Shaping a minibinder against a bacterial HEPN domain protein

The target is a bacterial HEPN domain-containing protein, possibly a single domain of a longer chain. Its site is mostly helical, combining hydrophobic and aromatic side chains with charged and polar ones. The binder has 87 residues and meets the site with its second and third helices.

Target sequence: MSENLEKVLQGCFHSKNGRPNLQVVLSNTKNVKQHIDKAHGNLRAMKLMYENDLFDWTVICGYYAMYHAVLAALYKIGIRATAHYCAIAAFKEFYVKRGRVEPKYAIYIKRAKQLEQKYAEFLDKAQENRVIEQYGVEVVTNDDAGWIIEDAKDFVLKIEEVLAE

Starting binder: EDEEEEEDEDKKELKRLLKKFYKLIKKLQKTTNKDDYPSILEQILDTMRQVFALLNKMDDDNDDFEDEFFQALQMFPKVLQKKRRRS

This is the structural model for those sequences.
């Protein structure tokens, strides 16, 4: 696992086509605040989606709340991320492995990303085949929505706590 | 070359879908005939799914469109909730 993370990060910082997905940049408090604001916007949308029984969108908004919190955390230490897997890898390396947050927060965002990606892949295949009945298939369950709400809320609050230190 | 042309077509389609999404949300907000709600809602949800699928296909080059979409996602459920309370 640590070998895989190191190789992922090396690829993310290394430009193969002139645009690395992780870049060292000057820390910018404006970018940190902008991404925290987006995280909170997604938490609000997440709750409203759940209240309206839109569980797939509950998970999507919950994941994006955590993702933007990660982007804020990375900007705080001078890292700009442009690919989701690279942002998550950088978060694991610079926050989780360094003991700035507990390991459960890596689990929270990774589990949410896996489910979000599974749903995106399902939608892409359903659109290709134009089978309308498949749009109603429950890929994301009520139980998935339930625990993502608590995970996303905890995640964003924890990141804000760390950024205030 | 074919990837660049496909990305340009995806960006055009994404812009079209986002305009449609906003238009449908406004239609839901203004419509008073409850018989129309399920059809408008289905069109909204279908449009949301199409936008999301395109955003995930374009992962690295869509930050402005992503921001626009998720801003609208904050608006849509508020409109939906108001319509459900009146029913």
């Amino acid at each position: 696992m640590s070998e895989n993370l190191e190789k992922v990060l090396q690829g993310c910082f290394h430009s193969k086509n002139g645009r690395p997905n992780l870049q060292v940049v000057l820390s910018n408090t404006k970018n940190v605040k902008q991404h925290i604001d987006k995280a909170h916007g997604n938490l609000r949308a997440m709750k409203l989606m759940y209240e309206n029984d839109l569980f797939d969108w509950t998970v999507i908004c919950g994941y994006y709340a955590m993702y933007h919190a990660v982007l804020a955390a990375l900007y705080k230490i001078g890292i700009r991320a442009t690919a989701h897997y690279c942002a998550i890898a950088a978060f694991k390396e610079f926050y989780v492995k360094r003991g700035r947050v507990e390991p459960k927060y890596a689990i929270y965002i990774k589990r949410a990303k896996q489910l979000e990606q599974k749903y995106a892949e399902f939608l892409d295949k359903a659109q290709e085949n134009r089978v309308i009945e498949q749009y109603g298939v429950e890929v994301v369950t009520n139980d998935d929505a339930g625990w993502i709400i608590e995970d996303a809320k905890d995640f964003v609050l924890k990141i804000e706590e760390v950024l205030a230190e | 070359e074919d990837e660049e042309e496909e990305e340009d077509e995806d960006k055009k389609e994404l812009k079209r879908l986002l305009k449609k999404f906003y238009k449908l949300i406004k239609k839901l907000q203004k419509t008073t005939n409850k018989d129309d709600y399920p059809s408008i809602l289905e069109q909204i949800l279908d449009t949301m799914r199409q936008v999301f699928a395109l955003l995930n296909k374009m992962d690295d080059d869509n930050d402005d469109f992503e921001d626009e979409f998720f801003q609208a996602l904050q608006m849509f459920p508020k409109v939906l909730q108001k319509k459900r309370r009146r029913s």

In the starting model, binder Met48, Phe52, Phe69, Phe70 and Leu73 gather around target Trp57, Ile60 and Tyr64, while binder Asp67 forms a salt bridge with target Lys38. All structures and binding effects described here come from computation, not experiment. Mutations are always in the binder, and each variant is compared with its parent, the best design so far.

The first variant combines Phe52Tyr, Asp61Leu and Phe70Arg, and computed binding goes down sharply. No reliable pose emerges. In the parent, both phenylalanines lie against target Ile60, while loop residue Asp61 hardly reaches the target. Putting a charge on this hydrophobic surface at position 70 is a plausible cause, though the mutations cannot be separated.

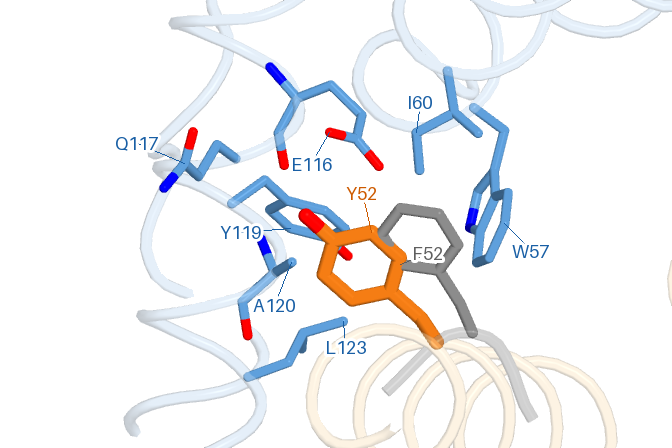
Phe52Tyr near target Trp57, Ile60 and Glu116, with the variant laid onto the parent's pose (old side chain gray, new orange, target residues blue). Each close-up shows one of several predicted models, with close polar atoms joined by dashes; the discussion ignores those that don't recur across predictions.

Arg49Thr with Leu73Lys is predicted to be strongly deleterious, and the binder cannot be placed with confidence. The parent's Arg49 rests on target Leu123, and its Leu73 on target Met49 and Trp57. Threonine has less reach than arginine, and lysine may bring a charge where nothing compensates for it.

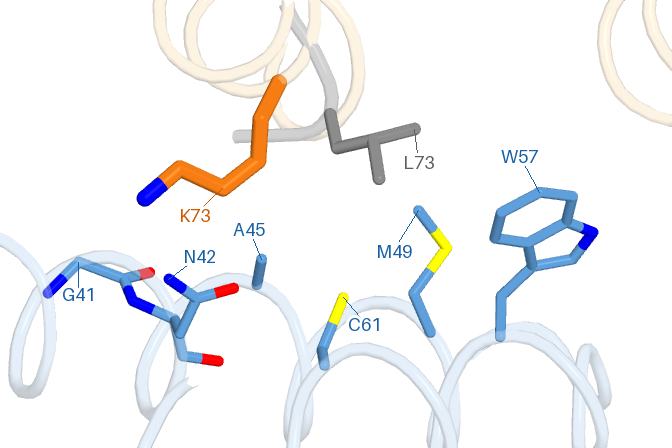
Leu73Lys near target Met49 and Trp57, with the variant laid onto the parent's pose.

With Met48Val, Arg49Ile and Leu73Glu, computed binding again falls steeply and the pose is uncertain. Binder Met48 and Leu73 both touched target Trp57, so its ring is offered a shorter side chain and an acid. Valine and isoleucine also branch close to the backbone, which suits a helix less well.

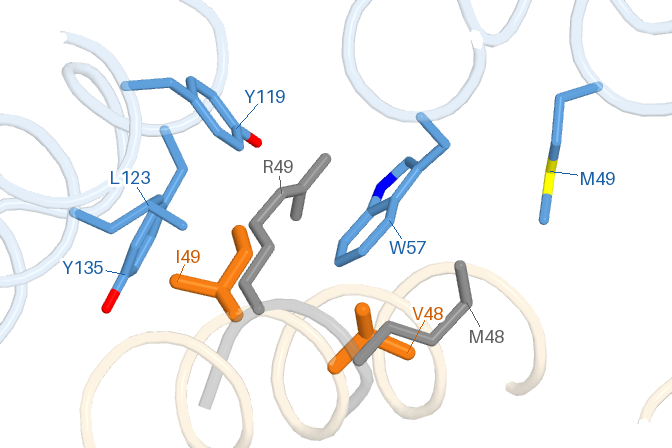
Arg49Ile and Met48Val near target Trp57 and Leu123, with the variant laid onto the parent's pose.

Ala53Trp together with Asp63Glu is predicted to be beneficial. Binder Ala53 only grazed target Gln127, whereas tryptophan spreads across target Leu123, Asp124 and Gln127 and hydrogen-bonds to Asp124. Binder Asp63 had no steady partner, but glutamate, one carbon longer, forms a salt bridge with target Arg80. Either or both may explain the gain, and this variant becomes the parent.

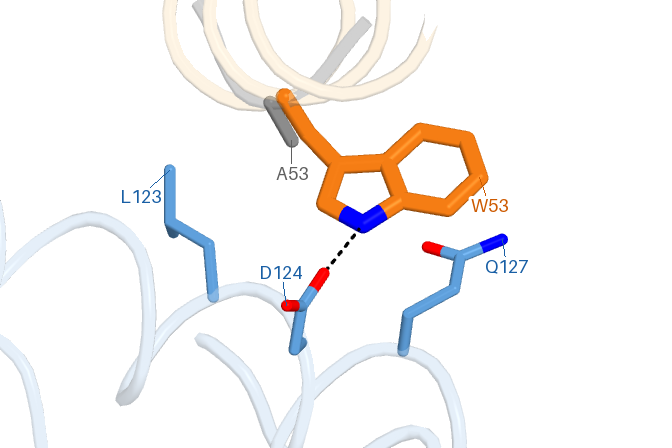
Ala53Trp beside target Leu123, Asp124 and Gln127.

Glu42Tyr and Trp53Arg send computed binding far down. The binder adopts a different pose, in which position 42, formerly without a steady contact, lies along target Ala126, Gln127 and Arg130 to Ile132. Binder Arg53 keeps none of the tryptophan's contacts. New contacts evidently need not improve a design when established ones are lost.

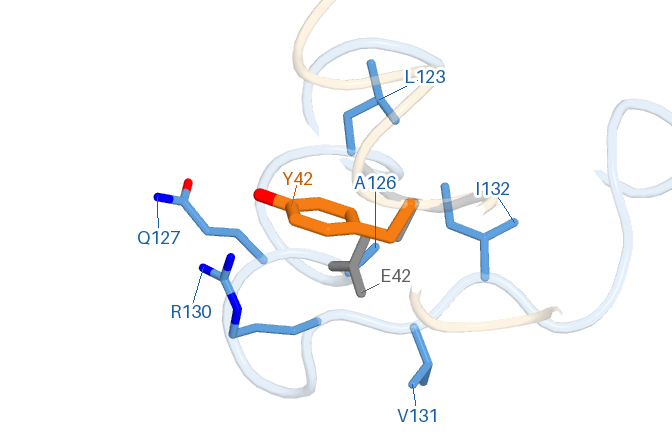
Glu42Tyr near target Gln127, Arg130 and Ile132, with the old binder laid onto the new pose.

The combination of Met48Tyr, Phe69Met and Phe70Val is predicted to be highly deleterious, with no dependable pose. Binder Met48 and Phe69 contacted target Trp57, and binder Phe70 covered target Ile60 and Tyr64. Adding a ring in one place while removing rings next door probably spoils the fit, even though the patch stays largely hydrophobic.

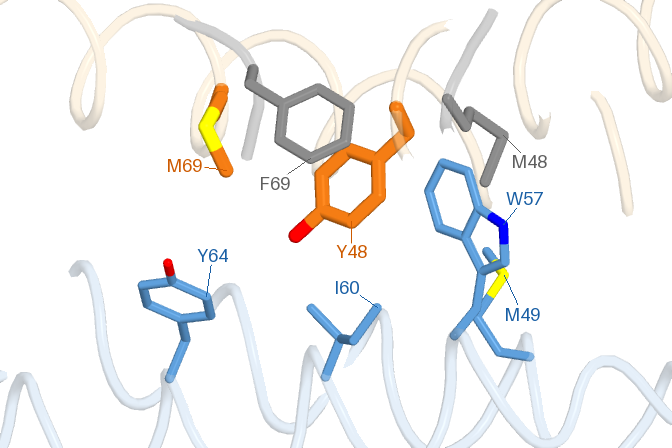
Met48Tyr and Phe69Met near target Met49, Trp57, Ile60 and Tyr64.

Computed binding also drops heavily with Glu66Asp and Leu80Ala, and the placement is again unreliable. The parent's Glu66 both leans on and hydrogen-bonds to target Tyr64, while its Leu80 rests against target Asn52. Both replacements are shorter and may fall short of these partners, so keeping charge or hydrophobicity may not suffice.

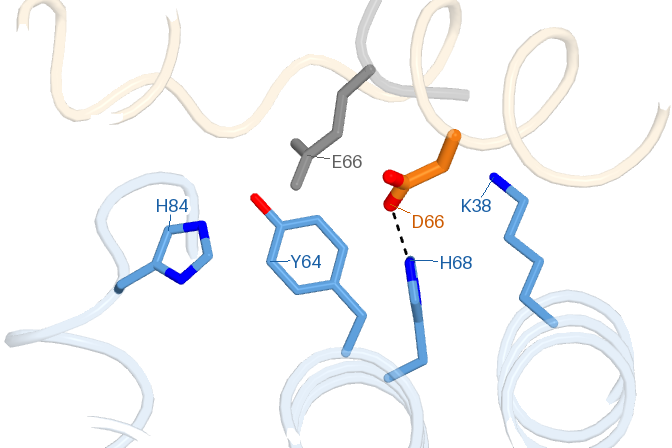
Glu66Asp near target Lys38, Tyr64, His68 and His84.

Pairing Arg49Thr with Phe70Met is predicted to be very deleterious and yields no trustworthy pose. The mutations alter the contacts with target Leu123 and with target Ile60 and Tyr64, respectively. Threonine at binder position 49 recurs here in a poor variant, which casts suspicion on it without isolating its effect.

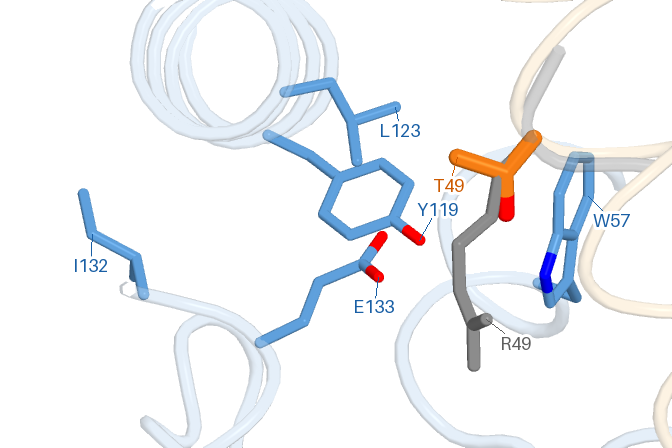
Arg49Thr near target Trp57, Tyr119 and Leu123.

Phe52Tyr with Phe76Trp is predicted to be neutral. Like the phenylalanine, binder Tyr52 contacts target Trp57 and Ile60, and it adds a hydrogen bond to target Glu116. Binder Trp76 extends from target Leu54 to Leu48 and Met49. Losses elsewhere, including the hydrogen bond from binder Glu66 to target Tyr64, may offset these gains. The parent stays, but tyrosine can apparently be accommodated at position 52.

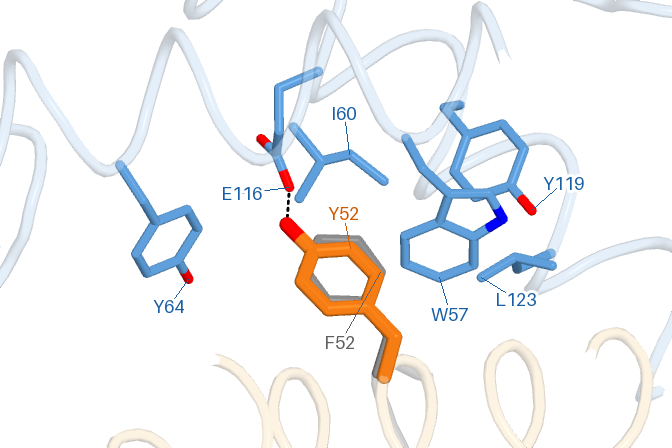
Phe52Tyr among target Trp57, Ile60, Tyr64 and Glu116.

Phe52Gln, Asn56Arg and Arg84His bring computed binding down by a wide margin. Binder Gln52 hydrogen-bonds to target Glu116, and binder Arg56 turns a faint contact with that residue into a salt bridge. However, position 52 no longer covers target Ile60 and Tyr119, binder Trp53 slips off target Leu123 and Gln127, and binder His84 loses the arginine's hydrogen bonds to target Asn52. The new polar links seem a poor exchange.

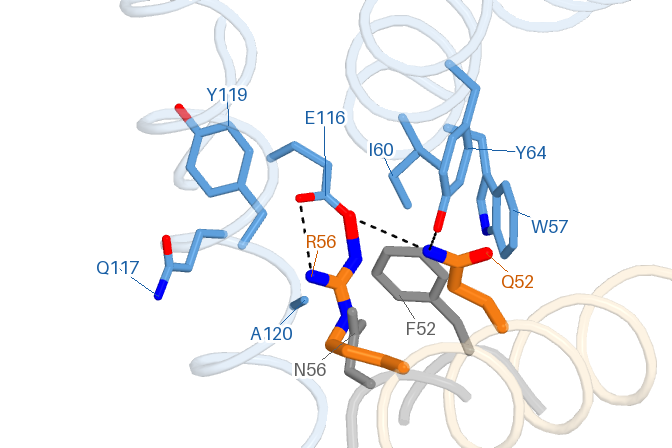
Phe52Gln and Asn56Arg near target Trp57, Ile60 and Glu116.

A large deleterious effect is predicted for Phe52His, Leu73Trp and Leu80Asn, which leave the pose unresolved. Histidine is smaller and more polar than the ring that lay on target Trp57 and Ile60. Tryptophan may crowd target Met49 and Trp57, and asparagine replaces the nonpolar contact with target Asn52. Any of these could contribute.

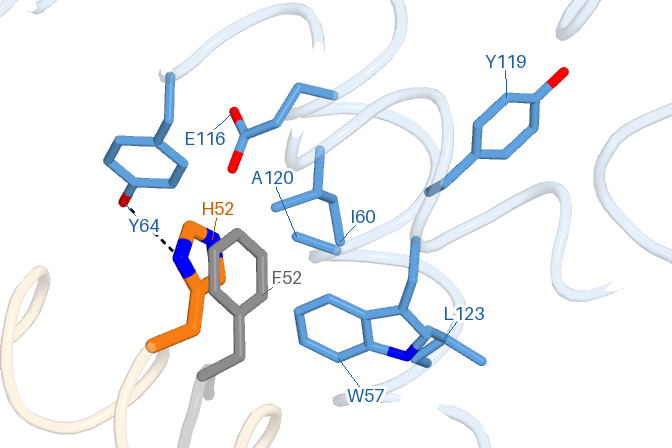
Phe52His near target Trp57, Ile60 and Tyr119.

When Glu42His, Leu45Arg and Phe70Val are combined, computed binding goes down greatly. Binder His42 gains a hydrogen bond to the backbone of target Glu133, but binder Arg45 only brushes target Leu54, where leucine sat closely. Binder Val70 contacts target Gly41 instead of Ile60 and Tyr64, and binder Glu66 loses its hydrogen bond to that tyrosine. Valine appears too small to replace the ring.

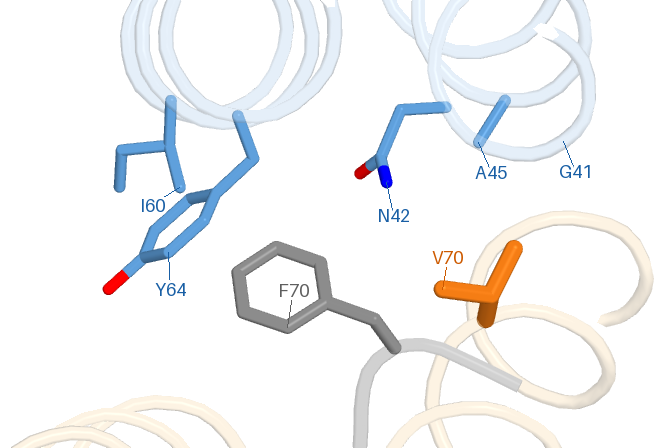
Phe70Val near target Gly41, Ile60 and Tyr64.

Leu73Val, Pro77Ala and Lys78Glu raise computed binding. Binder Val73 gives up close contact with target Met49 and Trp57, while position 77 shifts from target Leu48 and Met49 to Ala45 and Leu48. Binder Glu78 still touches target Leu48 and adds a salt bridge with target Arg44, which lysine would tend to repel. Removing proline may also steady the helix, since alanine restores a backbone hydrogen-bond donor. The credit cannot be divided, and all three mutations pass into the new parent.

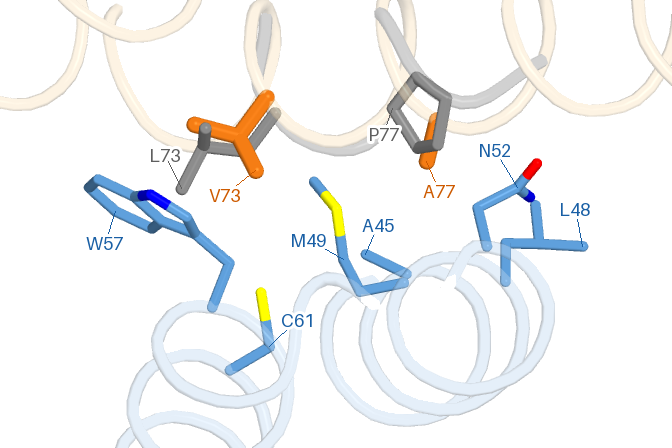
Pro77Ala and Leu73Val near target Ala45, Leu48, Met49 and Trp57.

Ala77Leu with Arg84Tyr is predicted to be strongly deleterious. Leucine keeps the alanine's contacts and adds target Met49, but binder Phe76 loses target Met49 and Leu54, and the salt bridge from binder Glu78 breaks. The larger side chain may be wedging the helix away. Binder Tyr84 also lacks the arginine's hydrogen bond to the backbone of target Glu51.

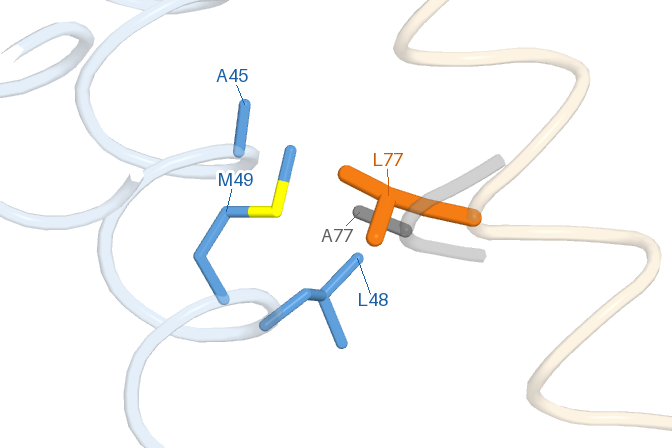
Ala77Leu beside target Ala45, Leu48 and Met49.

Computed binding holds about level with Asp61Glu and Phe70Met, so the parent is kept. Binder position 61 loses only a glancing contact with target Arg80. Methionine preserves the ring's contacts with target Ile60 and Tyr64 and adds Cys61. This shifts suspicion for the earlier Arg49Thr and Phe70Met result toward the threonine, although the parents differ.

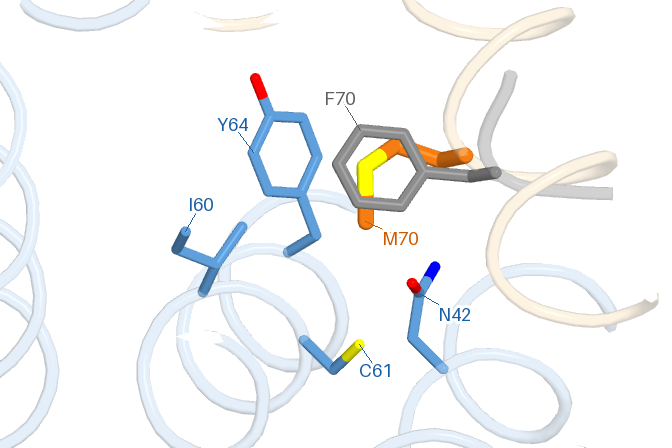
Phe70Met among target Asn42, Ile60, Cys61 and Tyr64.

Leu45Lys, Leu80Val and Arg84Met are together predicted to be neutral, and are not carried forward. Binder Val80 still rests on target Asn52, but binder Lys45 scarcely meets target Leu54, and binder Met84 cannot make the arginine's hydrogen bond to target Glu51. Those weakened contacts seem dispensable, so similar losses in earlier variants are unlikely to explain their outcomes alone.

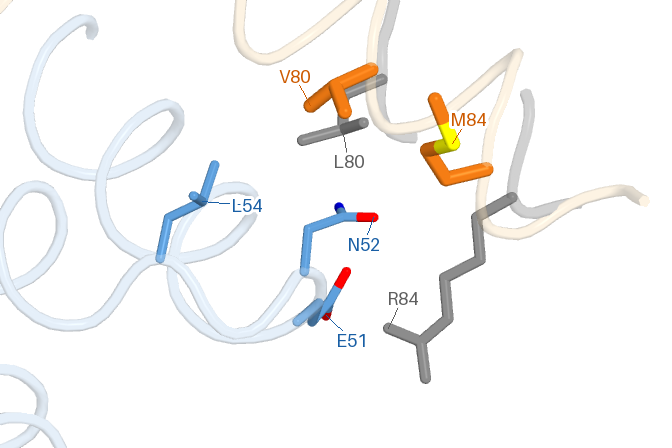
Leu80Val and Arg84Met near target Glu51, Asn52 and Leu54.

Arg49Asn, Asp61Glu and Gln74Leu leave computed binding essentially unchanged, and the parent stands. Binder Asn49 keeps target Leu123 and adds hydrogen bonds to target Trp57 and Tyr119, so this position needs neither arginine's length nor its charge. Binder Leu74 trades target Gly41 for Arg44 and Ala45, while binder Ala77 loses Ala45. Binder Glu61 again has no steady partner.

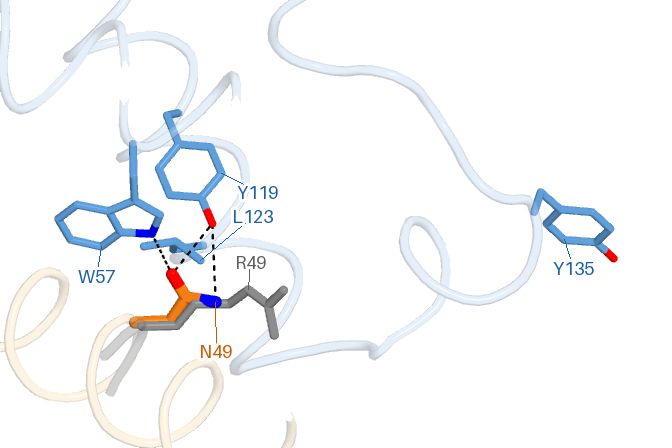
Arg49Asn near target Trp57, Tyr119 and Leu123.

With Met48Leu, Leu80Asn and Arg84Tyr, computed binding goes down. Binder Leu48 still contacts target Trp57, but binder Phe52 loses it. Binder Asn80 and Tyr84 only graze target Asn52, and binder Glu78 comes off target Leu48. New polar links from binder Arg49 to target Asp56 and Tyr119 apparently do not compensate.

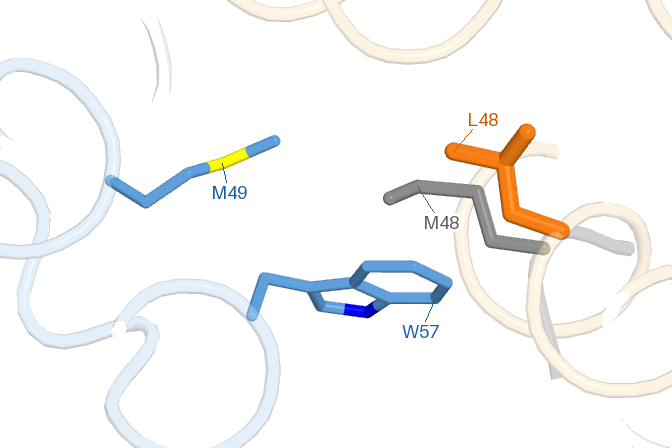
Met48Leu beside target Met49 and Trp57.

The best design therefore carries Ala53Trp, Asp63Glu, Leu73Val, Pro77Ala and Lys78Glu. Its computed binding is far above that of the starting design, and its interface is predicted with confidence.

Final binder: EDEEEEEDEDKKELKRLLKKFYKLIKKLQKTTNKDDYPSILEQILDTMRQVFWLLNKMDDDNEDFEDEFFQAVQMFAEVLQKKRRRS

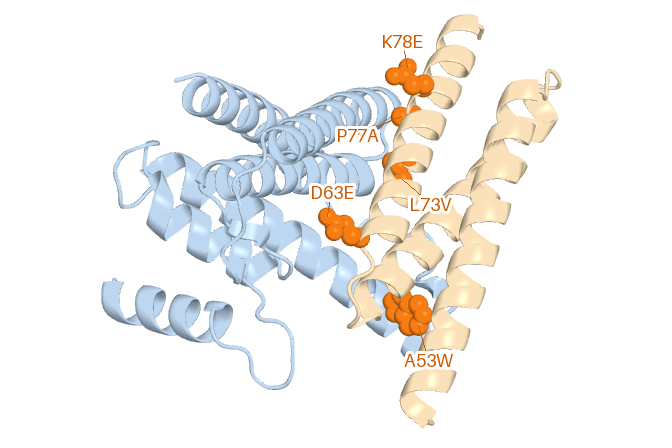
The final complex, with the target pale blue, the binder pale orange and the side chains that differ from the start as orange spheres.

The predictions favor a hydrophobic core of binder Met48, Phe52, Phe69 and Phe70 over target Trp57, Ile60 and Tyr64. Position 52 suits phenylalanine or tyrosine, and position 70 phenylalanine or methionine. Tryptophan at 53 extends the interface over target Leu123 to Gln127, while the third helix fares best with small side chains at 73 and 77 and leucine or valine at 80. Around this core, binder Glu63, Asp67 and Glu78 pair with target Arg80, Lys38 and Arg44, respectively, and binder Glu66 reaches target Tyr64.

Binder positions 45, 61, 74 and 84 tolerate some substitutions, and 49 accepts asparagine. The models argue against charge at 70 or 73, valine at 70, bulk at 73 or 77, threonine or isoleucine at 49, alanine or asparagine at 80, and giving up the large rings at 52 and 53. Because mutations were made in groups, these preferences remain inferences. Overall, the predictions favor keeping the hydrophobic core closely fitted and matching the target's basic residues at its edges.